# Recognition of a bacterial DNA repair protein by a nanobody

The target was a bacterial methylated-DNA--protein-cysteine methyltransferase: MAAVRITDFQRRVYAAVSRVPPGRVTTYGALAAHLGCGSARAVGQALRRNPFAPRVPCHRVIAASLHIGGFAGERAGAEVARKRALLAREGVRFRNGRLADAGRLHRFEGA

The starting binder was a nanobody of 119 residues: QVQLQESGGGLVQAGGSLRLSCAASGSTSSIIIMGWYRQAPGKEREFVAAISFGGSTGYRDSVKGRFTISRDNAKNTVYLQMNSLKPEDTAVYYCAALDVLRLGDDSYWGQGTQVTVSS

This is the structural model for those sequences.
């Protein structure tokens, strides 16, 4: 499909994050580990360039510290507020900027 | 599973227009791109046009300016408006859908709809 060009790495990241169901979140490091990638930063870059949001749910990826993290290349402001709103609609809450319920963390199995 | 149903093909004189439709049904929530390929007898299947969930489009050079791909508000149906048709546009047109969850280059394919452009 020639409508949007994405790399093989981007496609793998997007497929992995798309397996995180509504109401759950994962971290950049957990995604990197699942993909066999040594770079959480590279995963973050692929998510920043996601042309399929929110169907490919990059809003469900948070920092390893369980802080909400950035969204659409911003670490604060309107885009982070949008990420928080998307997560809140799915039942994911933050207290003092951190994930309120660690039971919401998604774990990838296998590979 | 995703099923794709094409419609709107037929016979038309050169210079005429047709509008193809493709409706997707089934487990469609992870479909990120839909589009059209075509295959004329004795030739390889070739890309025609595609549209992403985000609205980005791509076209084969030979159809740019003549064909327009679009989506309805439901995002599960795509249309191909084909204007200024030429005999070389004669082919079976296939709808294709890319599911982000499928591994490799796998796409779902429709059964095809015949477009015949007479000179």
């Amino acid at each position: 499909m020639a409508a949007v060009r994405i790399t093989d790495f981007q496609r793998r990241v997007y497929a992995a994050v798309s397996r995180v169901p509504p109401g759950r979140v994962t971290t950049y490091g957990a995604l990197a580990a699942h993909l066999g990638c040594g770079s959480a930063r590279a995963v973050g870059q692929a998510l920043r360039r996601n042309p399929f949001a929110p169907r490919v749910p990059c809003h469900r990826v948070i920092a390893a510290s369980l802080h909400i993290g950035g969204f659409a290349g911003e670490r604060a402001g309107a885009e982070v507020a949008r990420k928080r709103a998307l997560l809140a609609r799915e039942g994911v809450r933050f207290r003092n900027g951190r994930l309120a319920d660690a039971g919401r963390l998604h774990r990838f199995e296998g590979a | 599973q995703v099923q794709l149903q094409e419609s709107g093909g037929g016979l038309v004189q050169a210079g005429g227009s047709l509008r193809l439709s493709c409706a997707a049904s089934g487990s469609t929530s992870s479909i990120i791109i839909m589009g059209w390929y075509r295959q004329a007898p004795g030739k390889e299947r070739e890309f025609v046009a595609a549209i992403s969930f985000g609205g980005s489009t791509g076209y084969r050079d030979s159809v740019k300016g003549r064909f327009t791909i679009s989506r309805d508000n439901a995002k599960n149906t795509v249309y191909l408006q084909m204007n200024s048709l030429k005999p070389e546009d004669t082919a079976v047109y296939y709808c294709a859908a890319l599911d982000v969850l499928r591994l490799g280059d796998d796409s779902y394919w429709g059964q095809g709809t015949q477009v015949t452009v007479s000179s």

The site considered here comprised the target's N-terminal segment (M1 to I6), a helical face (R11, R12, Y14, A15, S18 and R19) and a loop (P51 to V56). All structures and binding outcomes were computed predictions, and none was measured experimentally.

Residues are numbered sequentially along each chain, without an antibody numbering scheme. Each variant was made from, and compared with, the best design so far, called the template.

## The binder's CDR loops

S29R/I31V/G35I/L98Y in the binder gave a likely poorer binder than the template, at this point the starting design. The mutations mostly added bulk to CDR1 and CDR3, but neither design could be placed reliably on the target, so contacts offered no explanation.

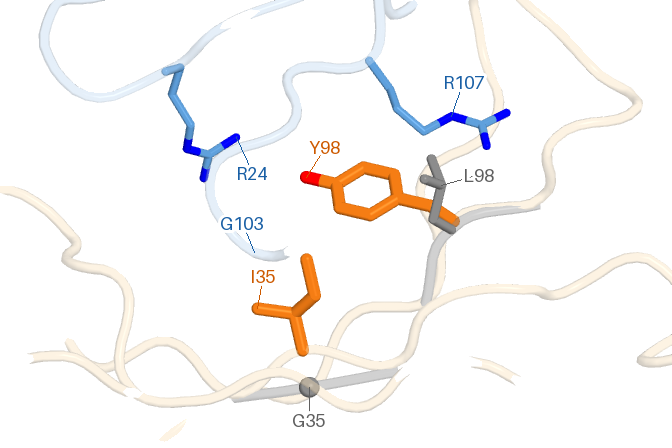
L98Y and G35I are overlaid near target R24, G103 and R107, with old side chains gray, new ones orange and target residues blue. These views use one predicted model apiece and draw its polar contacts as dashes; some don't hold up in repeat predictions, and the text doesn't count them.

For S30Y/I32M/L101E/R102D, the prediction was weaker binding. This variant altered CDR1 and made CDR3 more acidic, and its position on the target remained undefined.

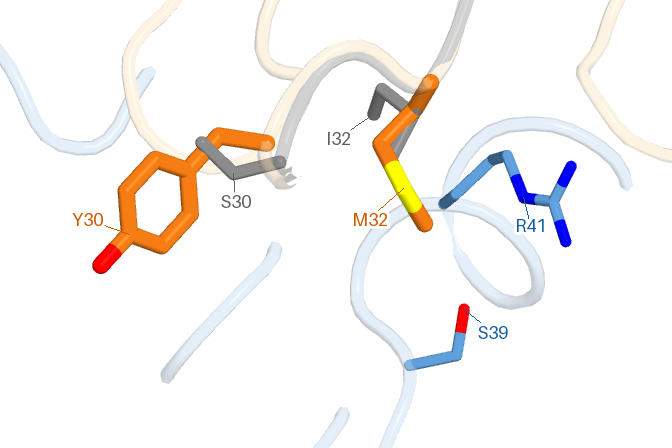
I32M and S30Y are overlaid near target S39 and R41.

When G35P/G58R/A96M/G104S was modeled, the complex was destabilized. Replacing a glycine in each CDR may have restricted the backbone, but there was no dependable pose against which to check this.

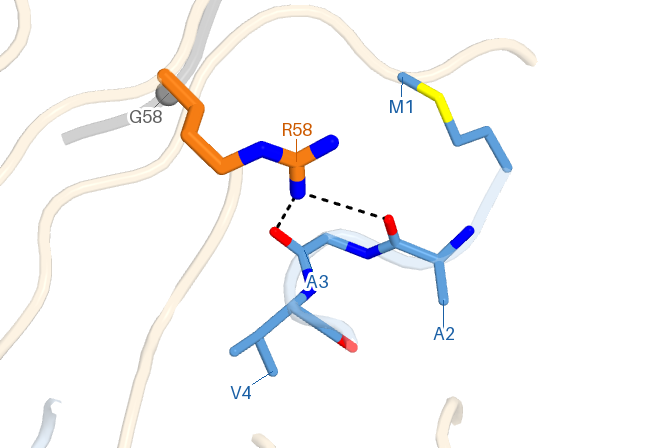
G58R is overlaid near target M1 to V4.

By the model's reckoning, S29F/I33A/G54D/G58E was a weaker binder than the template. With a reshaped CDR1 and two new acids in CDR2, it too lacked a settled binding mode.

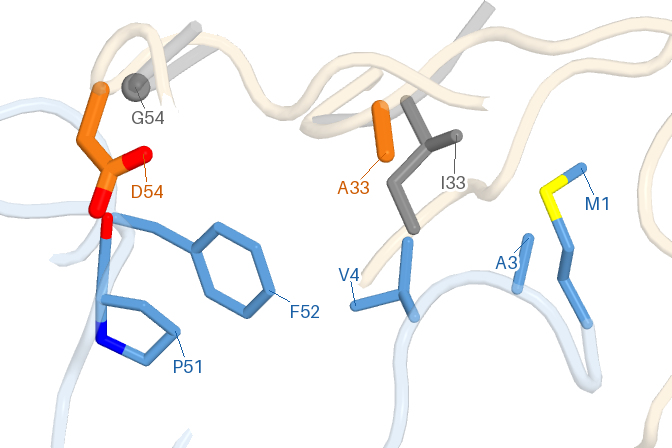
I33A and G54D are shown with target M1, V4, P51 and F52.

S30T/G58Q/L98D/V100I yielded a binder predicted to be better, which became the template. A defined interface now appeared. In CDR2, Q58 lay against target A2 and hydrogen-bonded to the backbone of target A3, while D98 in CDR3 contacted target M1 and bonded to its backbone. On the helix, I100 of CDR3 rested against target Y14 and A15, and T30 of CDR1 grazed target S18. Polar groups thus met exposed backbone and a hydrophobic group met the helix, although no single mutation could be credited.

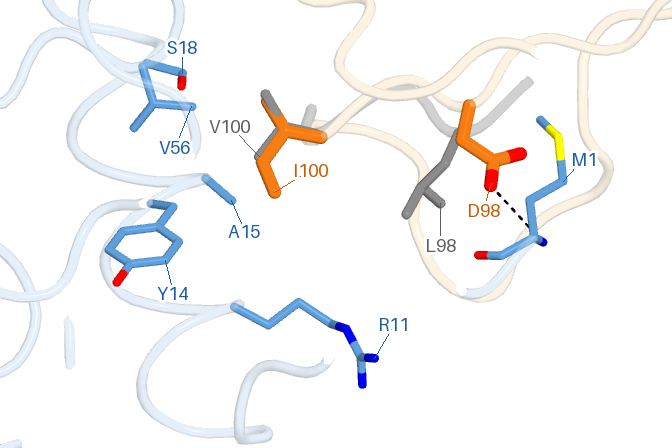
V100I and L98D are shown with target M1, R11, Y14 and A15.

## The target's N-terminus and helical face

For the reversion D98L, the computed verdict was no real difference, and D98 was kept. Leucine lost the backbone hydrogen bond and only brushed target M1, and binder A96 also lost its packing there. The aspartate was apparently dispensable in this template.

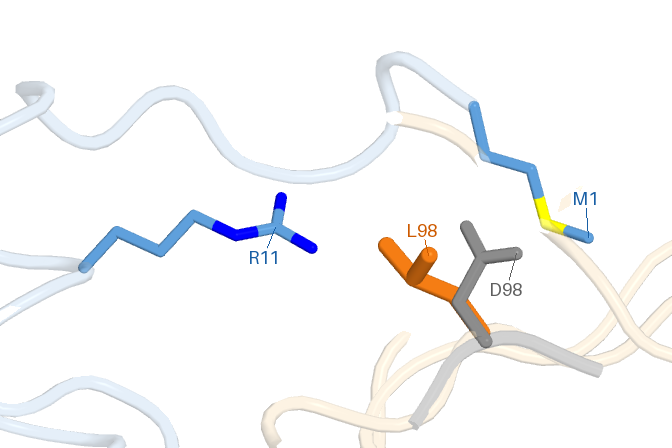
D98L is shown with target M1 and R11.

When I31D/G35V/S56F/Q58I was modeled, the complex was severely destabilized, and no reliable pose remained. In the template, the I31 backbone had bonded to target R55 and Q58 to target A3, while G35 lay near target M1 and S56 near target A3 and V4. Lost polarity, added bulk or the new charge could each have been responsible.

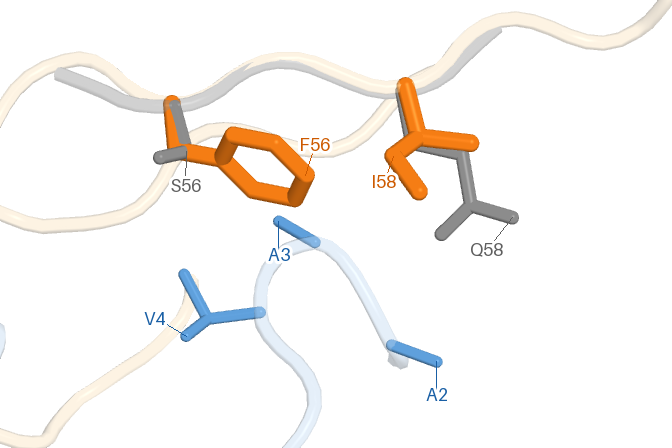
Q58I and S56F are overlaid near target A2, A3 and V4.

The model rated I31D/S52P/A97I/D98M a far weaker binder than the template and could not place it with confidence. Besides changing the residue at target R55, this variant replaced S52, which had skimmed target A3, V4 and F52, and enlarged two CDR3 residues beside target M1. I31D had now appeared in two large losses, but was never tested alone.

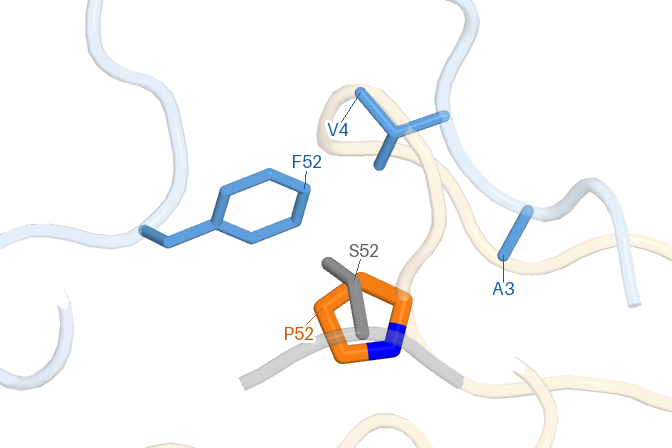
S52P is overlaid near target A3, V4 and F52.

L101N in CDR3 gave a binder expected to be much poorer than the template. The leucine had lain against target A15 and R19, and with asparagine the defined pose disappeared. Since the two residues are similar in size, the helix probably required a nonpolar partner for its alanine methyl group and the aliphatic stem of its arginine.

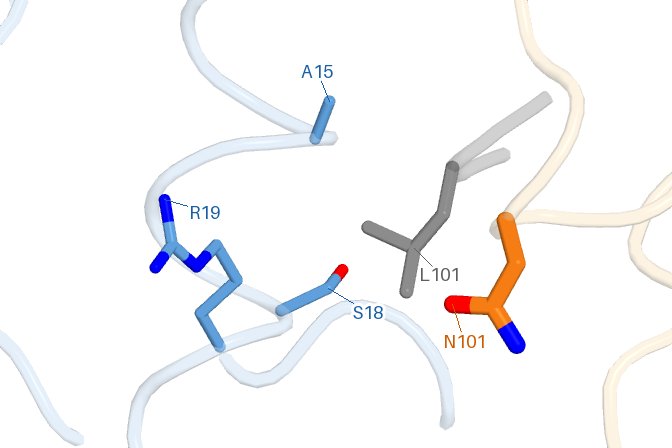
L101N is shown with target A15, S18 and R19.

## The surface around target A3 and V4

For I31L/Q58E/D98L/G104S, the prediction was little change, and the template stood. L31 kept the bond to target R55, as suits a main-chain interaction. E58 packed against target A2 and A3 without the glutamine's hydrogen bond. Both L98 and A96 loosened their contact with target M1, but framework Y37 gained a bond to its backbone, and S104 just reached target R11. Gains and losses may have canceled.

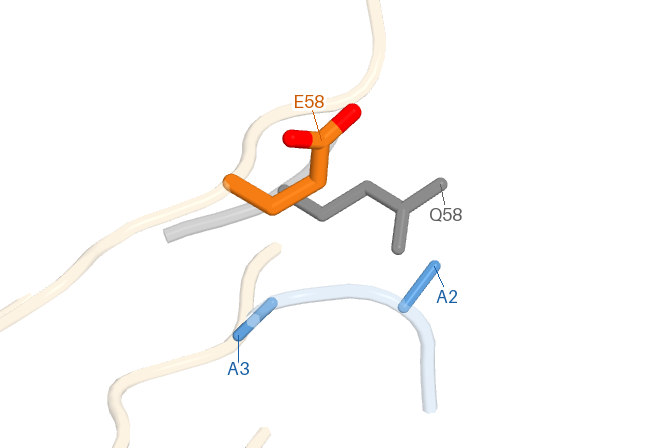
Q58E is shown with target A2 and A3.

When S56I was modeled, the stability of the complex was essentially unaffected, and serine was retained. This CDR2 residue went from glancing contact with target A3 and V4 to packing against the valine, so closer contact alone was not enough.

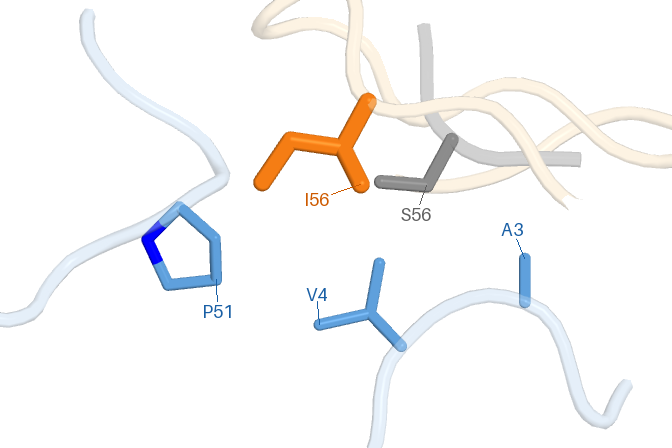
S56I is shown with target A3, V4 and P51.

By the model's reckoning, I32V/S52T/D98L/S107D was about as good a binder as the template, which it did not replace. V32 preserved the packing against target F52, and T52 only grazed target V4. At target M1, L98 packed without a hydrogen bond and D107 made light contact. The binder gained a bond from its R102 backbone to target R11 but lost one from N76 to target R55.

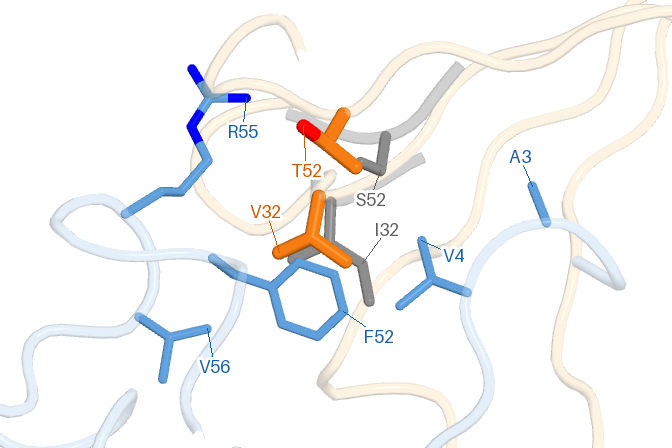
S52T and I32V are shown with target V4, F52 and R55.

Q58V in the binder produced a large predicted loss of binding. Glutamine had contacted target A2 and bonded to the backbone of target A3, whereas the valine variant had no dependable pose. Because glutamate had been tolerated without that bond, albeit alongside other mutations, length and polarity may have mattered more than the bond itself.

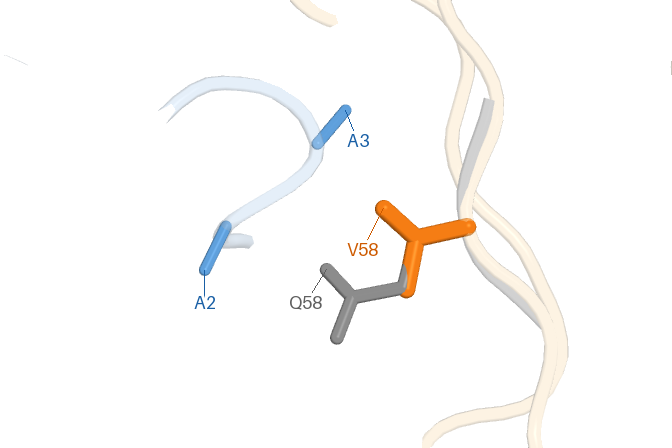
Q58V is overlaid near target A2 and A3.

## Target R11, M1 and the F52 loop

For D105G, the computed verdict was better binding, and this variant became the template. The CDR3 aspartate had made no steady contact. Glycine lightly touched target R11, and the backbone of binder D99 gained a hydrogen bond to that arginine. Simple charge pairing would not favor removing an acid near an arginine, so glycine more plausibly let the loop settle against the helix.

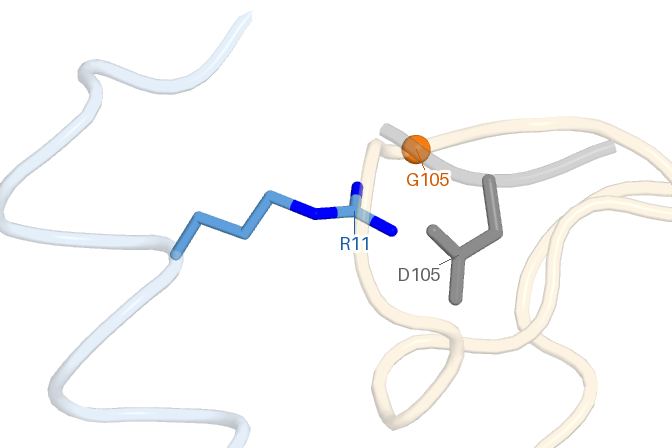
D105G is shown with target R11.

When S29D/A50W/I51Y/D99W was modeled, the complex was greatly destabilized and lost its defined geometry. A50 had packed against target M1, I51 and S29 had brushed target A3 and R55 respectively, and D99 had supplied the new bond to target R11. Three large aromatic residues may have crowded the interface.

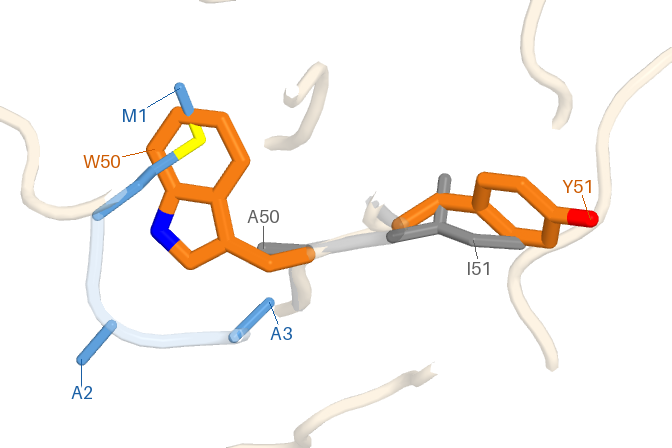
A50W and I51Y are overlaid near target M1, A2 and A3.

The model judged A96I a weaker binder than the template. Isoleucine turned a marginal CDR3 contact with target M1 into real packing, but binder Q58 lost both its contact with target A2 and its bond to target A3. The extra bulk probably displaced the N-terminal segment from CDR2.

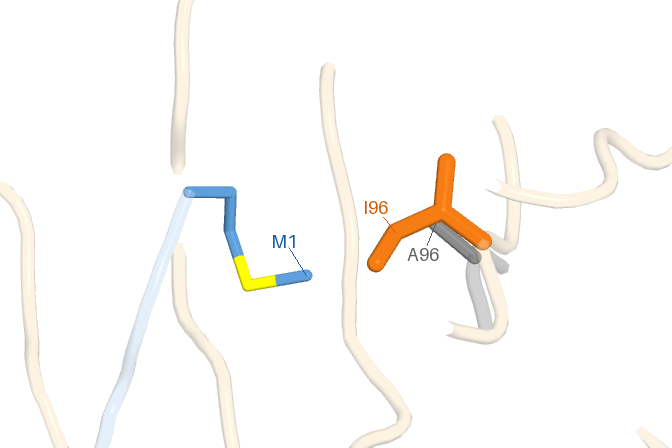
A96I is shown with target M1.

Q58L gave a binder predicted to be far poorer than the template. As with valine, the contacts with target A2 and A3 gave way to an uncertain pose. Leucine is nearer to glutamine in size, which strengthened the inference that polarity mattered here.

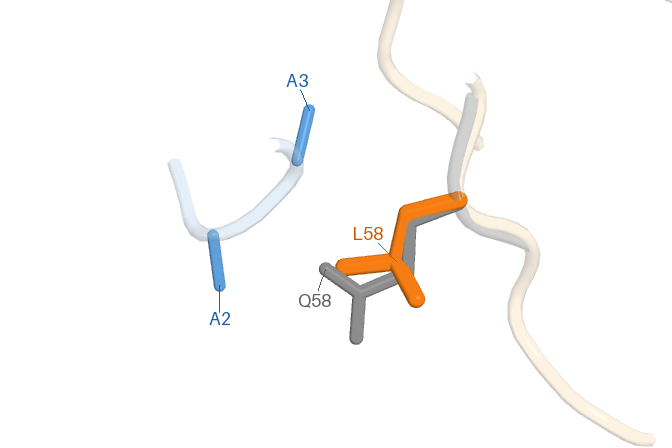
Q58L is overlaid near target A2 and A3.

For S29R/G54E/D99W/G105S, the prediction was much weaker binding, with no reliable placement. S29 and G54 had lain at the fringe, by target R55 and P51, while D99 and G105 had both met target R11. Disturbance of that CDR3 arrangement was a plausible cause, but could not be separated from the other mutations.

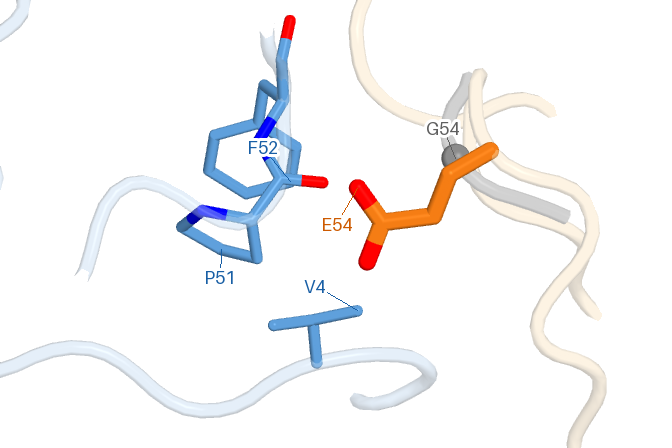
G54E is overlaid near target V4, P51 and F52.

When I33A/S52I/F53Y/S107D was modeled, the complex was greatly stabilized, and all four mutations were kept. In CDR1, I33 had packed against target M1 and F52, whereas A33 only grazed target M1 and V4. In CDR2, I52 packed against target A3 and F52, which serine had merely skimmed, and the ring at position 53 shifted from target P54 to target F52 while staying against target R55. In CDR3, D107 turned a light contact with target M1 into packing and a bond to its backbone.

Elsewhere, I32 gained contact with target V4, Y37 bonded to the backbone of target A2, and I100 exchanged target A15 for target V56. Packing of A50 against target M1 and of Q58 against target A2 was lost. Shrinking residue 33 may have made room for I52, but no mutation was isolated. Indeed, I33A and S107D had each appeared earlier in combinations that brought no gain.

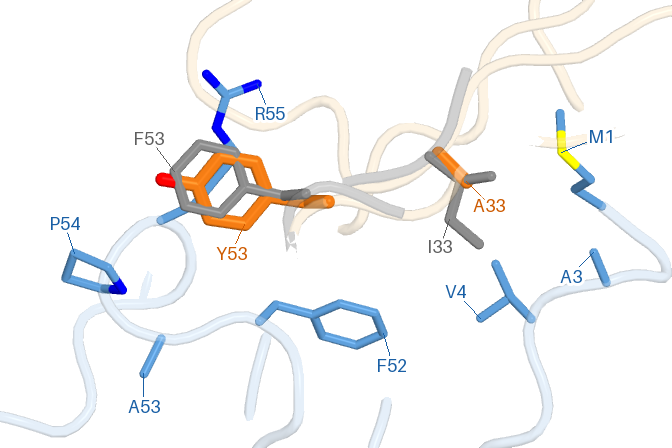
F53Y and I33A are shown with target M1, V4, F52, P54 and R55.

## The interface as a whole

The best design carried S30T/I33A/S52I/F53Y/G58Q/L98D/V100I/D105G/S107D. It had a confidently modeled interface and was predicted to bind far better than the starting nanobody.

Its sequence was: QVQLQESGGGLVQAGGSLRLSCAASGSTSTIIAMGWYRQAPGKEREFVAAIIYGGSTQYRDSVKGRFTISRDNAKNTVYLQMNSLKPEDTAVYYCAADDILRLGGDDYWGQGTQVTVSS

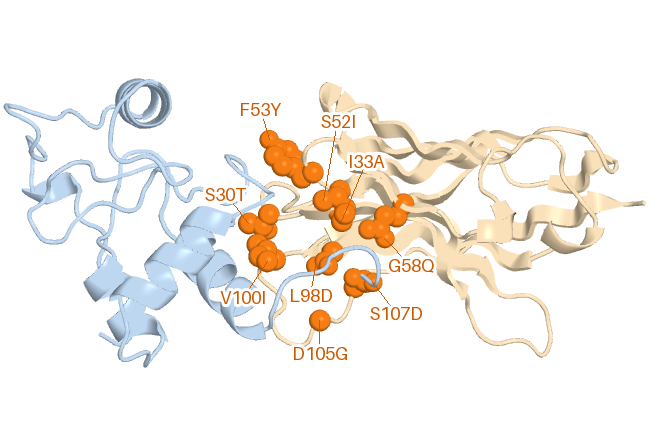
The whole final complex is shown with the target pale blue, the binder pale orange and side chains that differ from the start as orange spheres.

At the target's N-terminus, the predictions favored polar partners for exposed backbone: binder D98 and D107 at target M1, Y37 at target A2, and Q58 at target A3, against which framework F47 also packed. Position 58 was sensitive, tolerating glutamate in one combination but neither valine nor leucine alone. Position 98 accepted leucine, whereas position 96 fared better with alanine than with the bulkier isoleucine.

Along the helix, the predictions favored hydrophobic CDR3 side chains, with I100 against target R11 and Y14, L101 against target A15 and R19, and L103 against target R11 and R12. The backbones of binder D99 and R102 bonded to target R11. Single mutations supported keeping leucine at 101 and placing glycine at 105.

At the target's loop, the favored arrangement surrounded target F52 with binder I32, I52 and Y53, accompanied by a small residue at 33, while the backbones of binder T28 and I31 held target R55. Framework R71 lay close to that arginine, a possible repulsion left untested. The changes the predictions most clearly disfavored were an aliphatic residue at 58, a polar one at 101 and added bulk at 96, with I31D and D99W suspect only from the combinations in which they appeared.